Target, a helix-turn-helix transcriptional regulator from Cyanobacteriota: MHQYFDQTLKQLGITGKKLAEVTGVSTTHISEFRNGKTNPSCEMLERMLDGADQITPGAKRYFCELLAGKEPRPVEDPIELLDDTQLARLLLKVANRLEKRKLGLSQELLSA

Starting antibody Fv (heavy chain H: and light chain L:, each numbered sequentially): VH: DVQLQESGPGLVKPSQSLSLTCTVTGYSITSGYEWNWIRQFPGNELEWMGYIYYDGTTRYNPSLKSRISITRDTSKNQFFLQLNPVTTEDTATYYCARDDADGPLLLYWGQGTLVTVSA VL: DIKMTQSPSLMSASPGEKVTMTCSASSSIYNVYWYQQKPRSSPKPWIYLTSNLASGVPARFSGSGSGTSYSLTISSMEAEDAATYYCQQSSSFSYTFGAGTKLEIK

Folding the sequences together gives this model.
């Protein structure tokens, strides 16, 4: 448990200081868990994982994949960190890709 | 404070086993952190080899997985590298190192020990 | 496995010059770590988590980047900065290093 928690934070670049800010858990408690000196309750562990997921969406899944003995899939750029302009650009990219699929098929049929 | 020091034979023959010891002072290897082995080839290229974690679990560079073993003796506060079999391509300076949780991935380094693999 | 490519492999700078070296990853990573190494010495942690200076590192150093492209910058070159700099990623299980950039003083 401690190993996979520590590894998740380390690989995703999540500091104990930032996690403490998000969760209200002390930096000392986070450090002691990462070093195997204490065991949090299941509720506390979930709170810390939820906090990590707040900082980097996908962090909880990353931890669970490590725990299951799998090589975790990368976390993608978190959509929740995008401002409104960035979100609008993402939506336009998605819409444009869908239209290219339809227009591409139509253009192929016309040129045949 | 925290110090790491590598020791072991400086010369190993091809097809034999390389065995190195890292002696740690100033911190217990069971109290936290990743206890790493890194090597540096004659062309100065660095390769992370693997670690033993404070709970005794290990993780290895996939390129070495069939040849590497990292173990420890907690009563002596030492951890070990075994690489078997070796070739002349395993000639390198070998370092042991400890990480930091919120800081550098490899914070404290030993002085390094040169191992030459030669007939 | 994620390959780290450092550029240039060798560079020179005069005292006071701004120096920038790059580290590129073969796929997107979350952070890089930088090490300084001088001859006959172990590498020293220099920059961690992309942009944080390790203890004792002069303020003229900075790190930046995201995704696949990262850099180390020296705002004003000093003679003591002549060294080899390595980058490292921790986003995969192999903790891959770059091949290094050797920085010389003119």
């Amino acid at each position: 448990m401690h190993q996979y928690f520590d590894q998740t934070l380390k690989q995703l670049g999540i500091t104990g200081k930032k996690l403490a800010e998000v969760t209200g858990v002390s930096t000392t408690h986070i450090s002691e868990f990462r070093n195997g000196k204490t065991n949090p309750s299941c509720e506390m562990l979930e709170r810390m994982l939820d906090g990590a997921d707040q900082i980097t969406p996908g962090a909880k899944r990353y931890f669970c994949e490590l725990l299951a003995g799998k090589e975790p899939r990368p976390v993608e750029d978190p959509i929740e960190l995008l401002d409104d302009t960035q979100l609008a650009r993402l939506l336009l990219k998605v819409a444009n890709r869908l239209e290219k699929r339809k227009l591409g098929l139509s253009q192929e049929l016309l040129s045949a | 404070d925290v110090q790491l020091q590598e020791s072991g034979p400086g010369l190993v023959k091809p097809s034999q086993s390389l065995s190195l010891t890292c002696t740690v002072t100033g911190y217990s290897i069971t109290s936290g952190y990743e206890w790493n082995w890194i090597r540096q080839f004659p062309g100065n290229e660095l390769e992370w080899m693997g670690y033993i974690y404070y709970d005794g679990t290990t993780r290895y560079n996939p390129s070495l997985k069939s040849r590497i073993s990292i173990t420890r003796d907690t009563s002596k506060n030492q951890f070990f590298l075994q690489l078997n079999p070796v070739t002349t391509e395993d000639t390198a300076t070998y370092y042991c190192a400890r990480d930091d949780a919120d800081g550098p991935l490899l914070l404290y380094w030993g002085q390094g020990t040169l191992v030459t693999v030669s007939a | 496995d994620i390959k780290m490519t450092q550029s240039p492999s060798l560079m020179s700078a005069s005292p006071g010059e701004k120096v920038t070296m790059t580290c590129s990853a073969s796929s997107s990573i979350y952070n890089v770590y930088w090490y300084q190494q001088k001859p006959r010495s172990s590498p020293k942690p220099w920059i961690y988590l992309t942009s944080n200076l390790a203890s004792g590192v002069p303020a003229r150093f900075s790190g930046s980047g995201s995704g696949t492209s990262y850099s180390l910058t020296i705002s004003s070159m000093e003679a003591e900065d002549a060294a080899t700099y390595y980058c490292q990623q921790s986003s995969s299980f192999s903790y891959t290093f770059g091949a290094g950039t050797k920085l010389e003083i003119k």

All structures and binding outcomes described here were computed, and none was measured in an experiment.

## Mutant 1: L:Asn31Gly

L:Asn31, in CDR-L1, lay in marginal contact with Leu12 and Gly13 of the target. With glycine in its place, predicted affinity was lower, and the starting design remained the running best. The mutant could not be placed on the target with confidence. Glycine removes the side chain and frees the backbone, so it may have loosened the loop that also carries L:Tyr30.

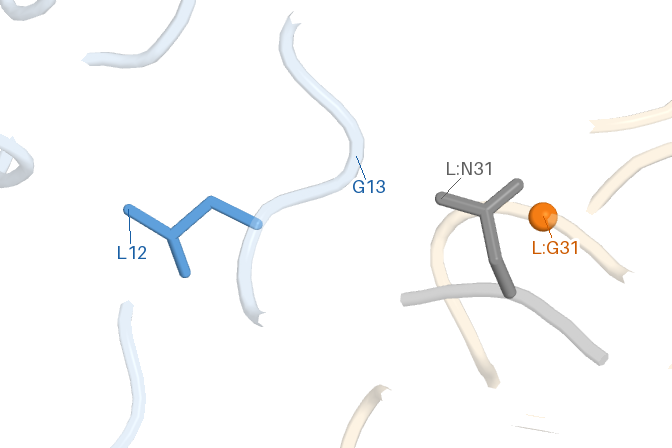
L:Asn31Gly near target Leu12 and Gly13, with the old side chain in gray, the new one in orange and target residues in blue. The close-ups each come from a single predicted structure, whose polar contacts are dashed; the description keeps to bonds found in a majority of the models.

## Mutant 2: H:Ala101Phe

H:Ala101, in CDR-H3, used its backbone to hydrogen-bond with target Arg34. The change to phenylalanine was computed to be highly favorable, and this mutant became the running best. The ring packed against target Ser31, Arg34 and Asn35. New hydrogen bonds also joined the H:Tyr33 backbone to target Asn35, and H:Asp102 to the backbone of target Lys17. The larger side chain probably covered helical surface that alanine could not reach, helping the neighboring loops to settle.

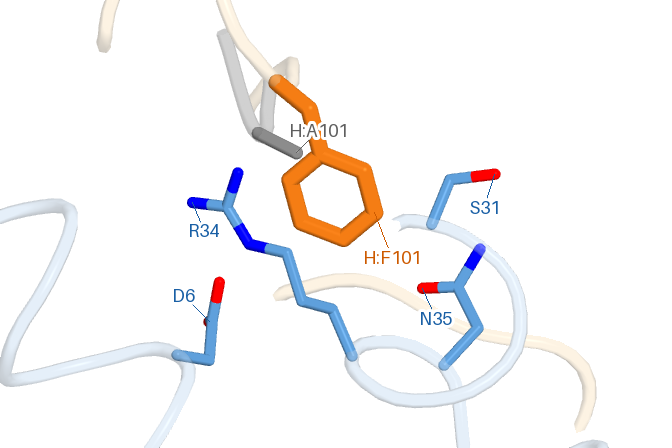
H:Ala101Phe with target Asp6, Ser31, Arg34 and Asn35.

## Mutant 3: L:Tyr30Leu

In CDR-L1, L:Tyr30 rested against target Leu12 and Val75 and formed a hydrogen bond with the Val75 backbone. The leucine mutant was less likely to bind, by the model, and was set aside. Leucine still met both residues and added contact with target Glu76, but the hydrogen bond was gone. This patch appeared to suit a side chain offering both a nonpolar surface and a polar tip.

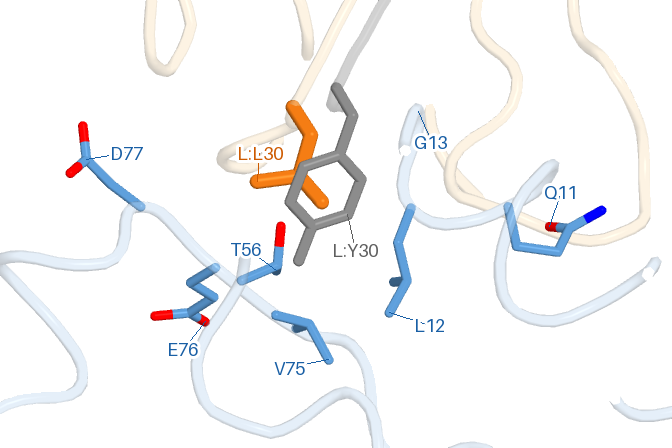
L:Tyr30Leu among target residues including Leu12, Val75 and Glu76.

## Mutant 4: H:Tyr51Phe

H:Tyr51 of CDR-H2 was hydrogen-bonded to target Gln7. Removing its hydroxyl left predicted affinity essentially unchanged, and the running best was retained. Phenylalanine only grazed Gln7, while H:Tyr53 took up a hydrogen bond to that residue and released the backbone of target Arg34. The neighboring tyrosine may thus have compensated for the missing hydroxyl.

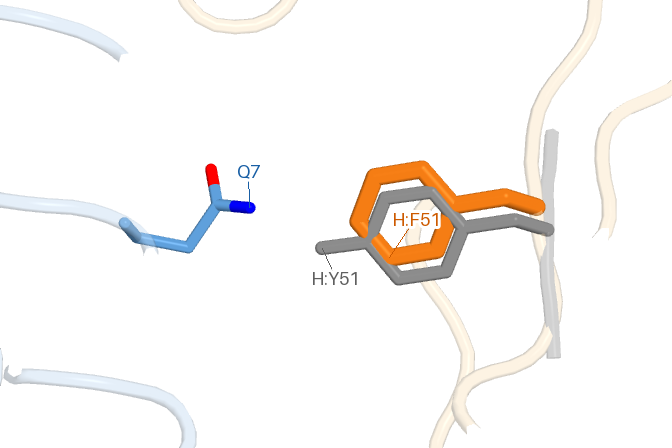
H:Tyr51Phe beside target Gln7.

## Mutant 5: H:Asp99Gln

H:Asp99, in CDR-H3, formed a salt bridge with target Lys10. Predicted affinity was much lower with glutamine, which was not kept. The neutral amide hydrogen-bonded to target Asp6 instead. H:Tyr53 and H:Tyr54 lost their bonds to the target Arg34 backbone, and H:Asp102 lost its bond to the target Lys17 backbone. The charge pair with Lys10 was likely an anchor for the wider interface, one that a neutral hydrogen bond could not replace.

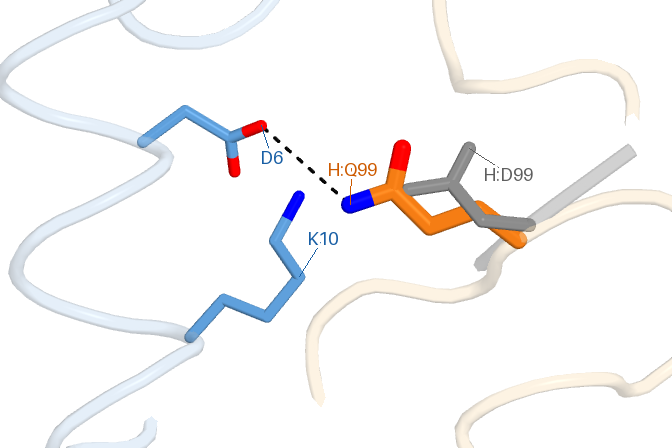
H:Asp99Gln with target Asp6 and Lys10.

## Mutant 6: H:Leu105Ser

Further along CDR-H3, H:Leu105 packed against target Lys10. Serine made the antibody far less likely to bind, by the model, so the running best stood. No reliable bound arrangement emerged. Lysine has a long hydrocarbon stem beneath its charge, and a small polar residue presumably could not cover it as leucine had.

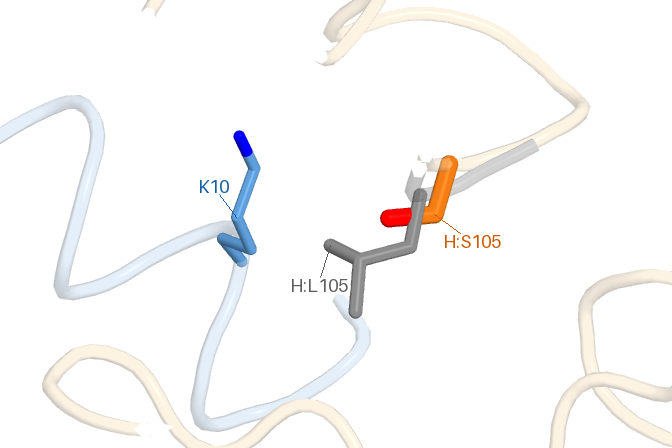
H:Leu105Ser near target Lys10, with the mutant overlaid on the earlier design's pose.

## Mutant 7: H:Leu105Ile

The same leucine, lying against target Lys10, was next exchanged for isoleucine. This was computed to be about neutral, and leucine was carried forward. Isoleucine preserved the packing on Lys10. Together with the serine result, this suggested that the position needed nonpolar bulk but tolerated different branching.

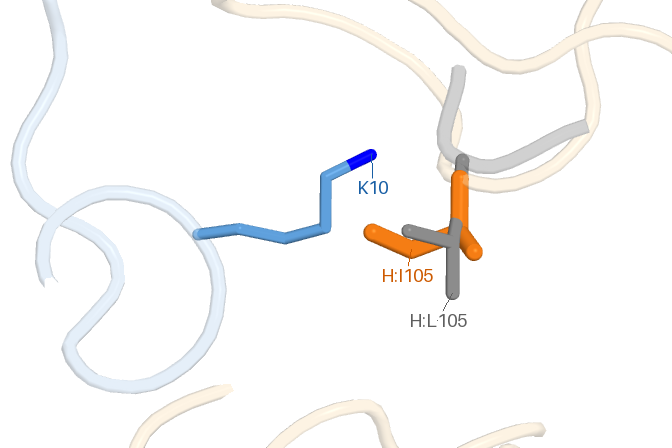
H:Leu105Ile beside target Lys10.

## Mutant 8: H:Phe101Asn

H:Phe101 lay across target Ser31, Arg34 and Asn35. With asparagine there, predicted affinity was about the same, and phenylalanine stayed in the running best. Asparagine packed on Arg34, bonded to it through the binder backbone, and hydrogen-bonded to Asn35. H:Tyr54 gained packing and a hydrogen bond at target His2, and the L:Ser90 backbone bonded to target Gln11. The hydrogen bonds from H:Tyr33 to Asn35 and from H:Tyr53 to the Arg34 backbone disappeared. Polar contacts seemed to make up for the lost ring, so aromatic packing was not the only way to occupy this site.

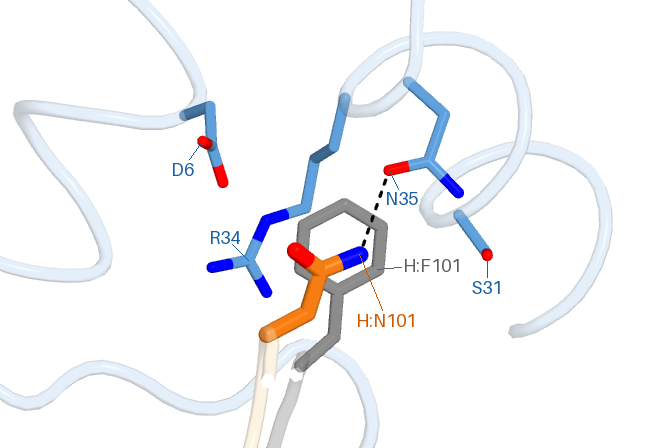
H:Phe101Asn with target Asp6, Ser31, Arg34 and Asn35.

## Mutant 9: H:Gly32Arg

H:Gly32, in CDR-H1, made only slight contact with target Asn35. Introducing arginine was computed to be strongly unfavorable, and the mutation was dropped. The model found no convincing pose for the complex. A long cationic side chain may have crowded Asn35 or been repelled by nearby target Arg34, or the loop may have depended on a backbone shape that glycine adopts most easily.

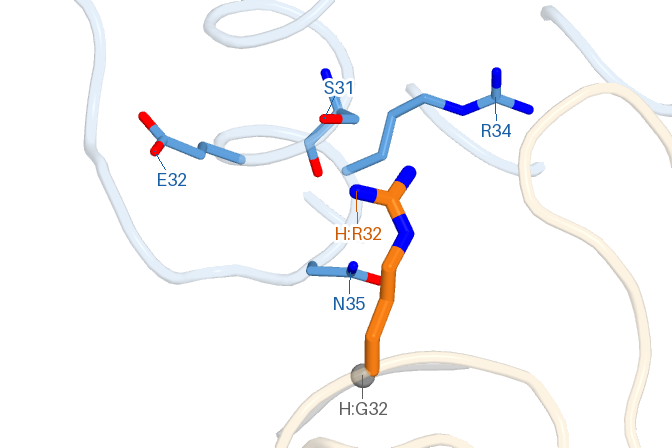
H:Gly32Arg near target Ser31, Glu32, Arg34 and Asn35, with the mutant overlaid on the earlier design's pose.

## Mutant 10: L:Tyr95Thr

L:Tyr95 of CDR-L3 lightly brushed target Gln7 and Lys10. The threonine mutant had much lower predicted affinity and was not pursued. Its position on the target was uncertain. The faint original contacts did not account for so large a loss. This part of CDR-L3 usually lies where the heavy and light domains meet, so the ring may have supported the shape of the binding site.

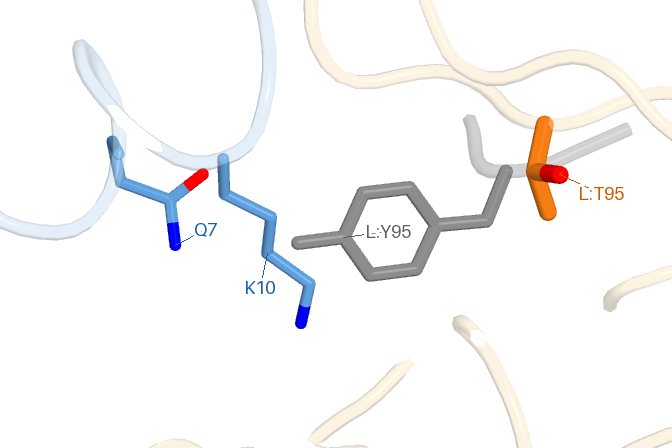
L:Tyr95Thr with target Gln7 and Lys10.

## Mutant 11: H:Tyr54Met

In CDR-H2, H:Tyr54 packed on target Asn35 and Gly36 and hydrogen-bonded to the backbones of target Arg34 and Gly36. Methionine was computed to be unfavorable, leaving the running best as it was. Only the packing on Asn35 survived. Where a helix gives way to a loop, backbone groups are often exposed, and methionine probably suited them poorly because it lacks a hydrogen-bonding hydroxyl.

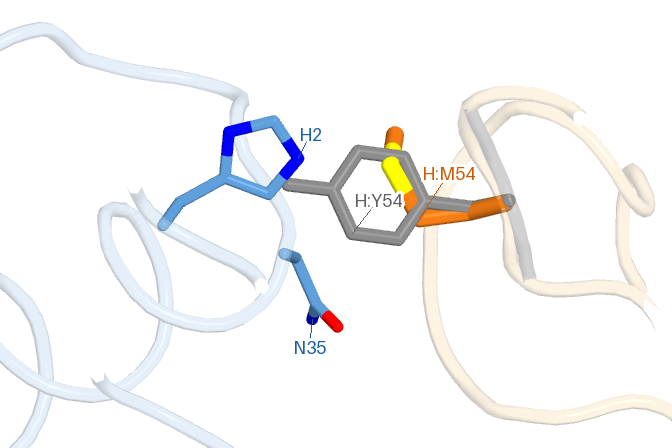
H:Tyr54Met near target His2 and Asn35, with the earlier binder overlaid on the new pose.

## Mutant 12: H:Tyr33Lys

The backbone of H:Tyr33, in CDR-H1, was hydrogen-bonded to target Asn35. By the model, the lysine mutant was less likely to bind, and tyrosine was retained. Lysine made little contact with Asn35, and H:Tyr53 lost its bond to the target Arg34 backbone, although L:Tyr30 gained packing on target Pro74. Because the original bond came from the main chain, the ring may have contributed indirectly by holding the loop in position.

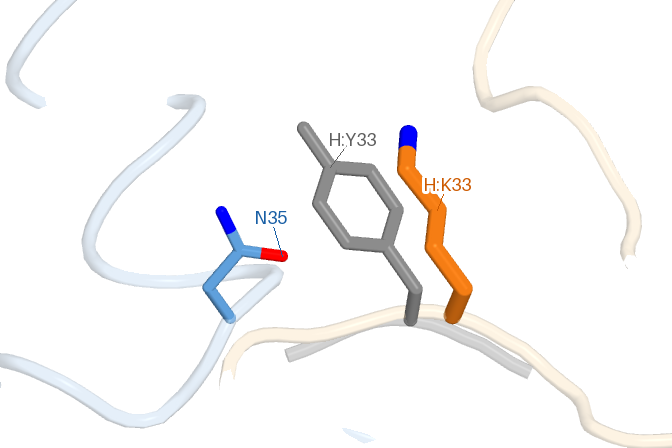
H:Tyr33Lys beside target Asn35.

## Mutant 13: L:Ser92Arg

L:Ser92, in CDR-L3, sat at the fringe of target Gln11. Arginine made no appreciable difference to predicted affinity and was not adopted. It came only loosely into contact with target Pro74. The position was probably exposed enough to accommodate a large charged residue without offering it a partner.

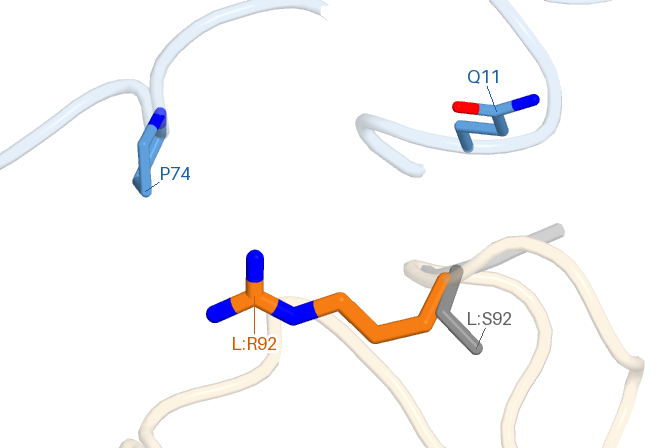
L:Ser92Arg with target Gln11 and Pro74.

## Mutant 14: H:Asp100Glu

H:Asp100, in CDR-H3, made glancing contact with target Lys10. Predicted affinity was higher with glutamate, and this mutant, which also carried H:Ala101Phe, became the running best. The new side chain had no persistent contact with the target, so contacts did not explain the gain. An effect on loop conformation, with the negative charge preserved, was one possibility.

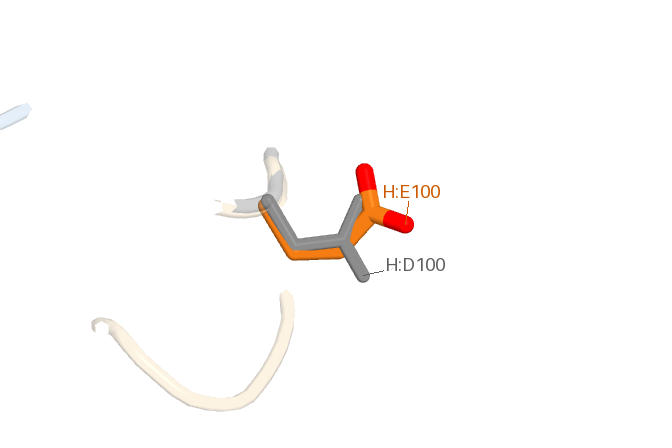
H:Asp100Glu, with no target residue close enough to be drawn.

## Mutant 15: L:Ser91Thr

L:Ser91 of CDR-L3 was in light contact with target Gln11 and Tyr62. The threonine mutant was about as likely to bind, by the model, as the running best, which was kept. Threonine grazed the same residues. L:Ser90 gained a hydrogen bond to the target Lys10 backbone, while H:Glu34 and H:Tyr51 lost theirs to target Gln7. The added methyl group appeared to shift polar contacts with little net effect.

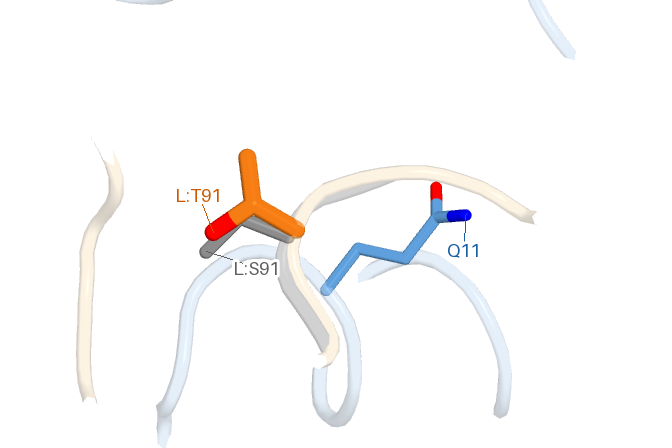
L:Ser91Thr beside target Gln11.

## Mutant 16: L:Ser90Gly

The adjacent L:Ser90 only skimmed target Lys10 and Gln11. Predicted affinity was far lower with glycine, so serine was retained. Glycine remained marginally in contact with both residues. L:Tyr95 gained a hydrogen bond to Gln11, H:Tyr53 lost its bond to the target Arg34 backbone, and H:Asp99 no longer lay close to the like-charged target Asp6. These shifts did not explain the size of the drop, which may have reflected a more flexible CDR-L3.

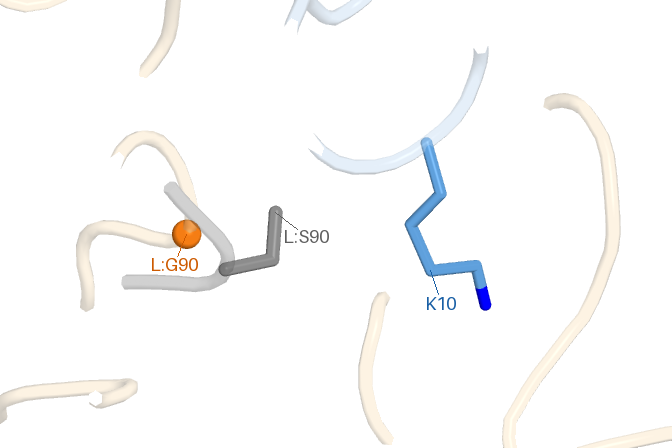
L:Ser90Gly near target Lys10.

## Mutant 17: H:Phe101Tyr

H:Phe101, packed against target Ser31, Arg34 and Asn35, was given a hydroxyl by mutation to tyrosine. The change was computed to be unfavorable and was not carried forward. Tyrosine packed on Arg34 and Asn35 and hydrogen-bonded to Asn35, but its packing on Ser31 and the H:Tyr33 bond to Asn35 were lost. H:Thr57 gained a hydrogen bond to target Gln3, and H:Asp102 a salt bridge with Arg34. Asparagine had given up the same contacts without penalty, so those losses alone were not an explanation. The longer, rigid side chain may simply have fitted less well.

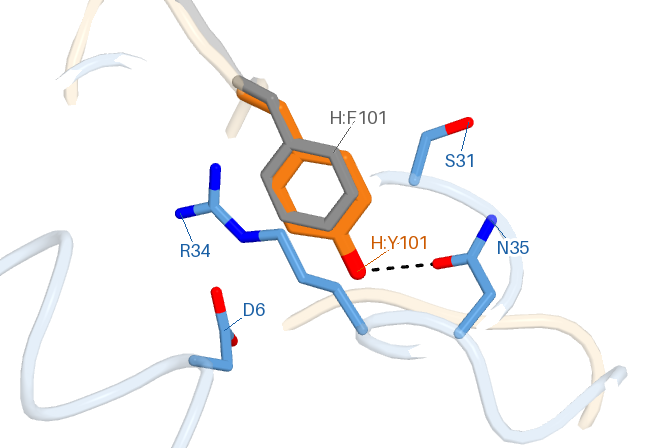
H:Phe101Tyr with target Asp6, Ser31, Arg34 and Asn35.

## Final design and target preferences

The best design overall was mutant 14, combining H:Ala101Phe and H:Asp100Glu: VH: DVQLQESGPGLVKPSQSLSLTCTVTGYSITSGYEWNWIRQFPGNELEWMGYIYYDGTTRYNPSLKSRISITRDTSKNQFFLQLNPVTTEDTATYYCARDEFDGPLLLYWGQGTLVTVSA VL: DIKMTQSPSLMSASPGEKVTMTCSASSSIYNVYWYQQKPRSSPKPWIYLTSNLASGVPARFSGSGSGTSYSLTISSMEAEDAATYYCQQSSSFSYTFGAGTKLEIK

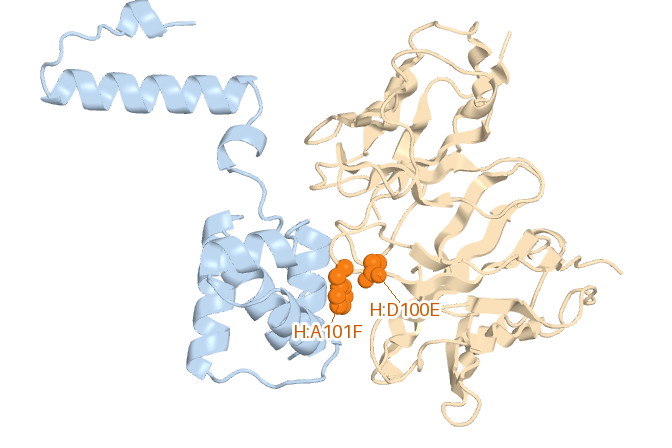
The whole final complex, with the target in pale blue, the binder in pale orange and the side chains that differ from the start as orange spheres.

Its predicted affinity was much higher than that of the starting design, although the modelled interface was only moderately confident.

At target Lys10, the predictions favored an acidic partner at H:99 and nonpolar bulk, either leucine or isoleucine, at H:105. H:Glu34 also paired with this lysine but was not varied. At the target Ser31, Arg34 and Asn35 patch, they favored phenylalanine at H:101 over alanine or tyrosine, with asparagine a comparable alternative. Tyrosines were preferred at H:54 and L:30, where they combined packing with hydrogen bonds to the target backbone, around Arg34 and Gly36 and at Val75 respectively. Glutamate was favored over aspartate at H:100 despite lacking a steady contact, while H:51, L:91 and L:92 tolerated the mutations tried.

The predictions argued against neutralizing H:Asp99, putting a small polar residue at H:105, or placing long cationic side chains at H:32 or H:33 near target Asn35. They also disfavored glycine at L:31 or L:90 and removal of the ring at L:95, positions that made little contact with the target but probably helped the binding loops keep their shape.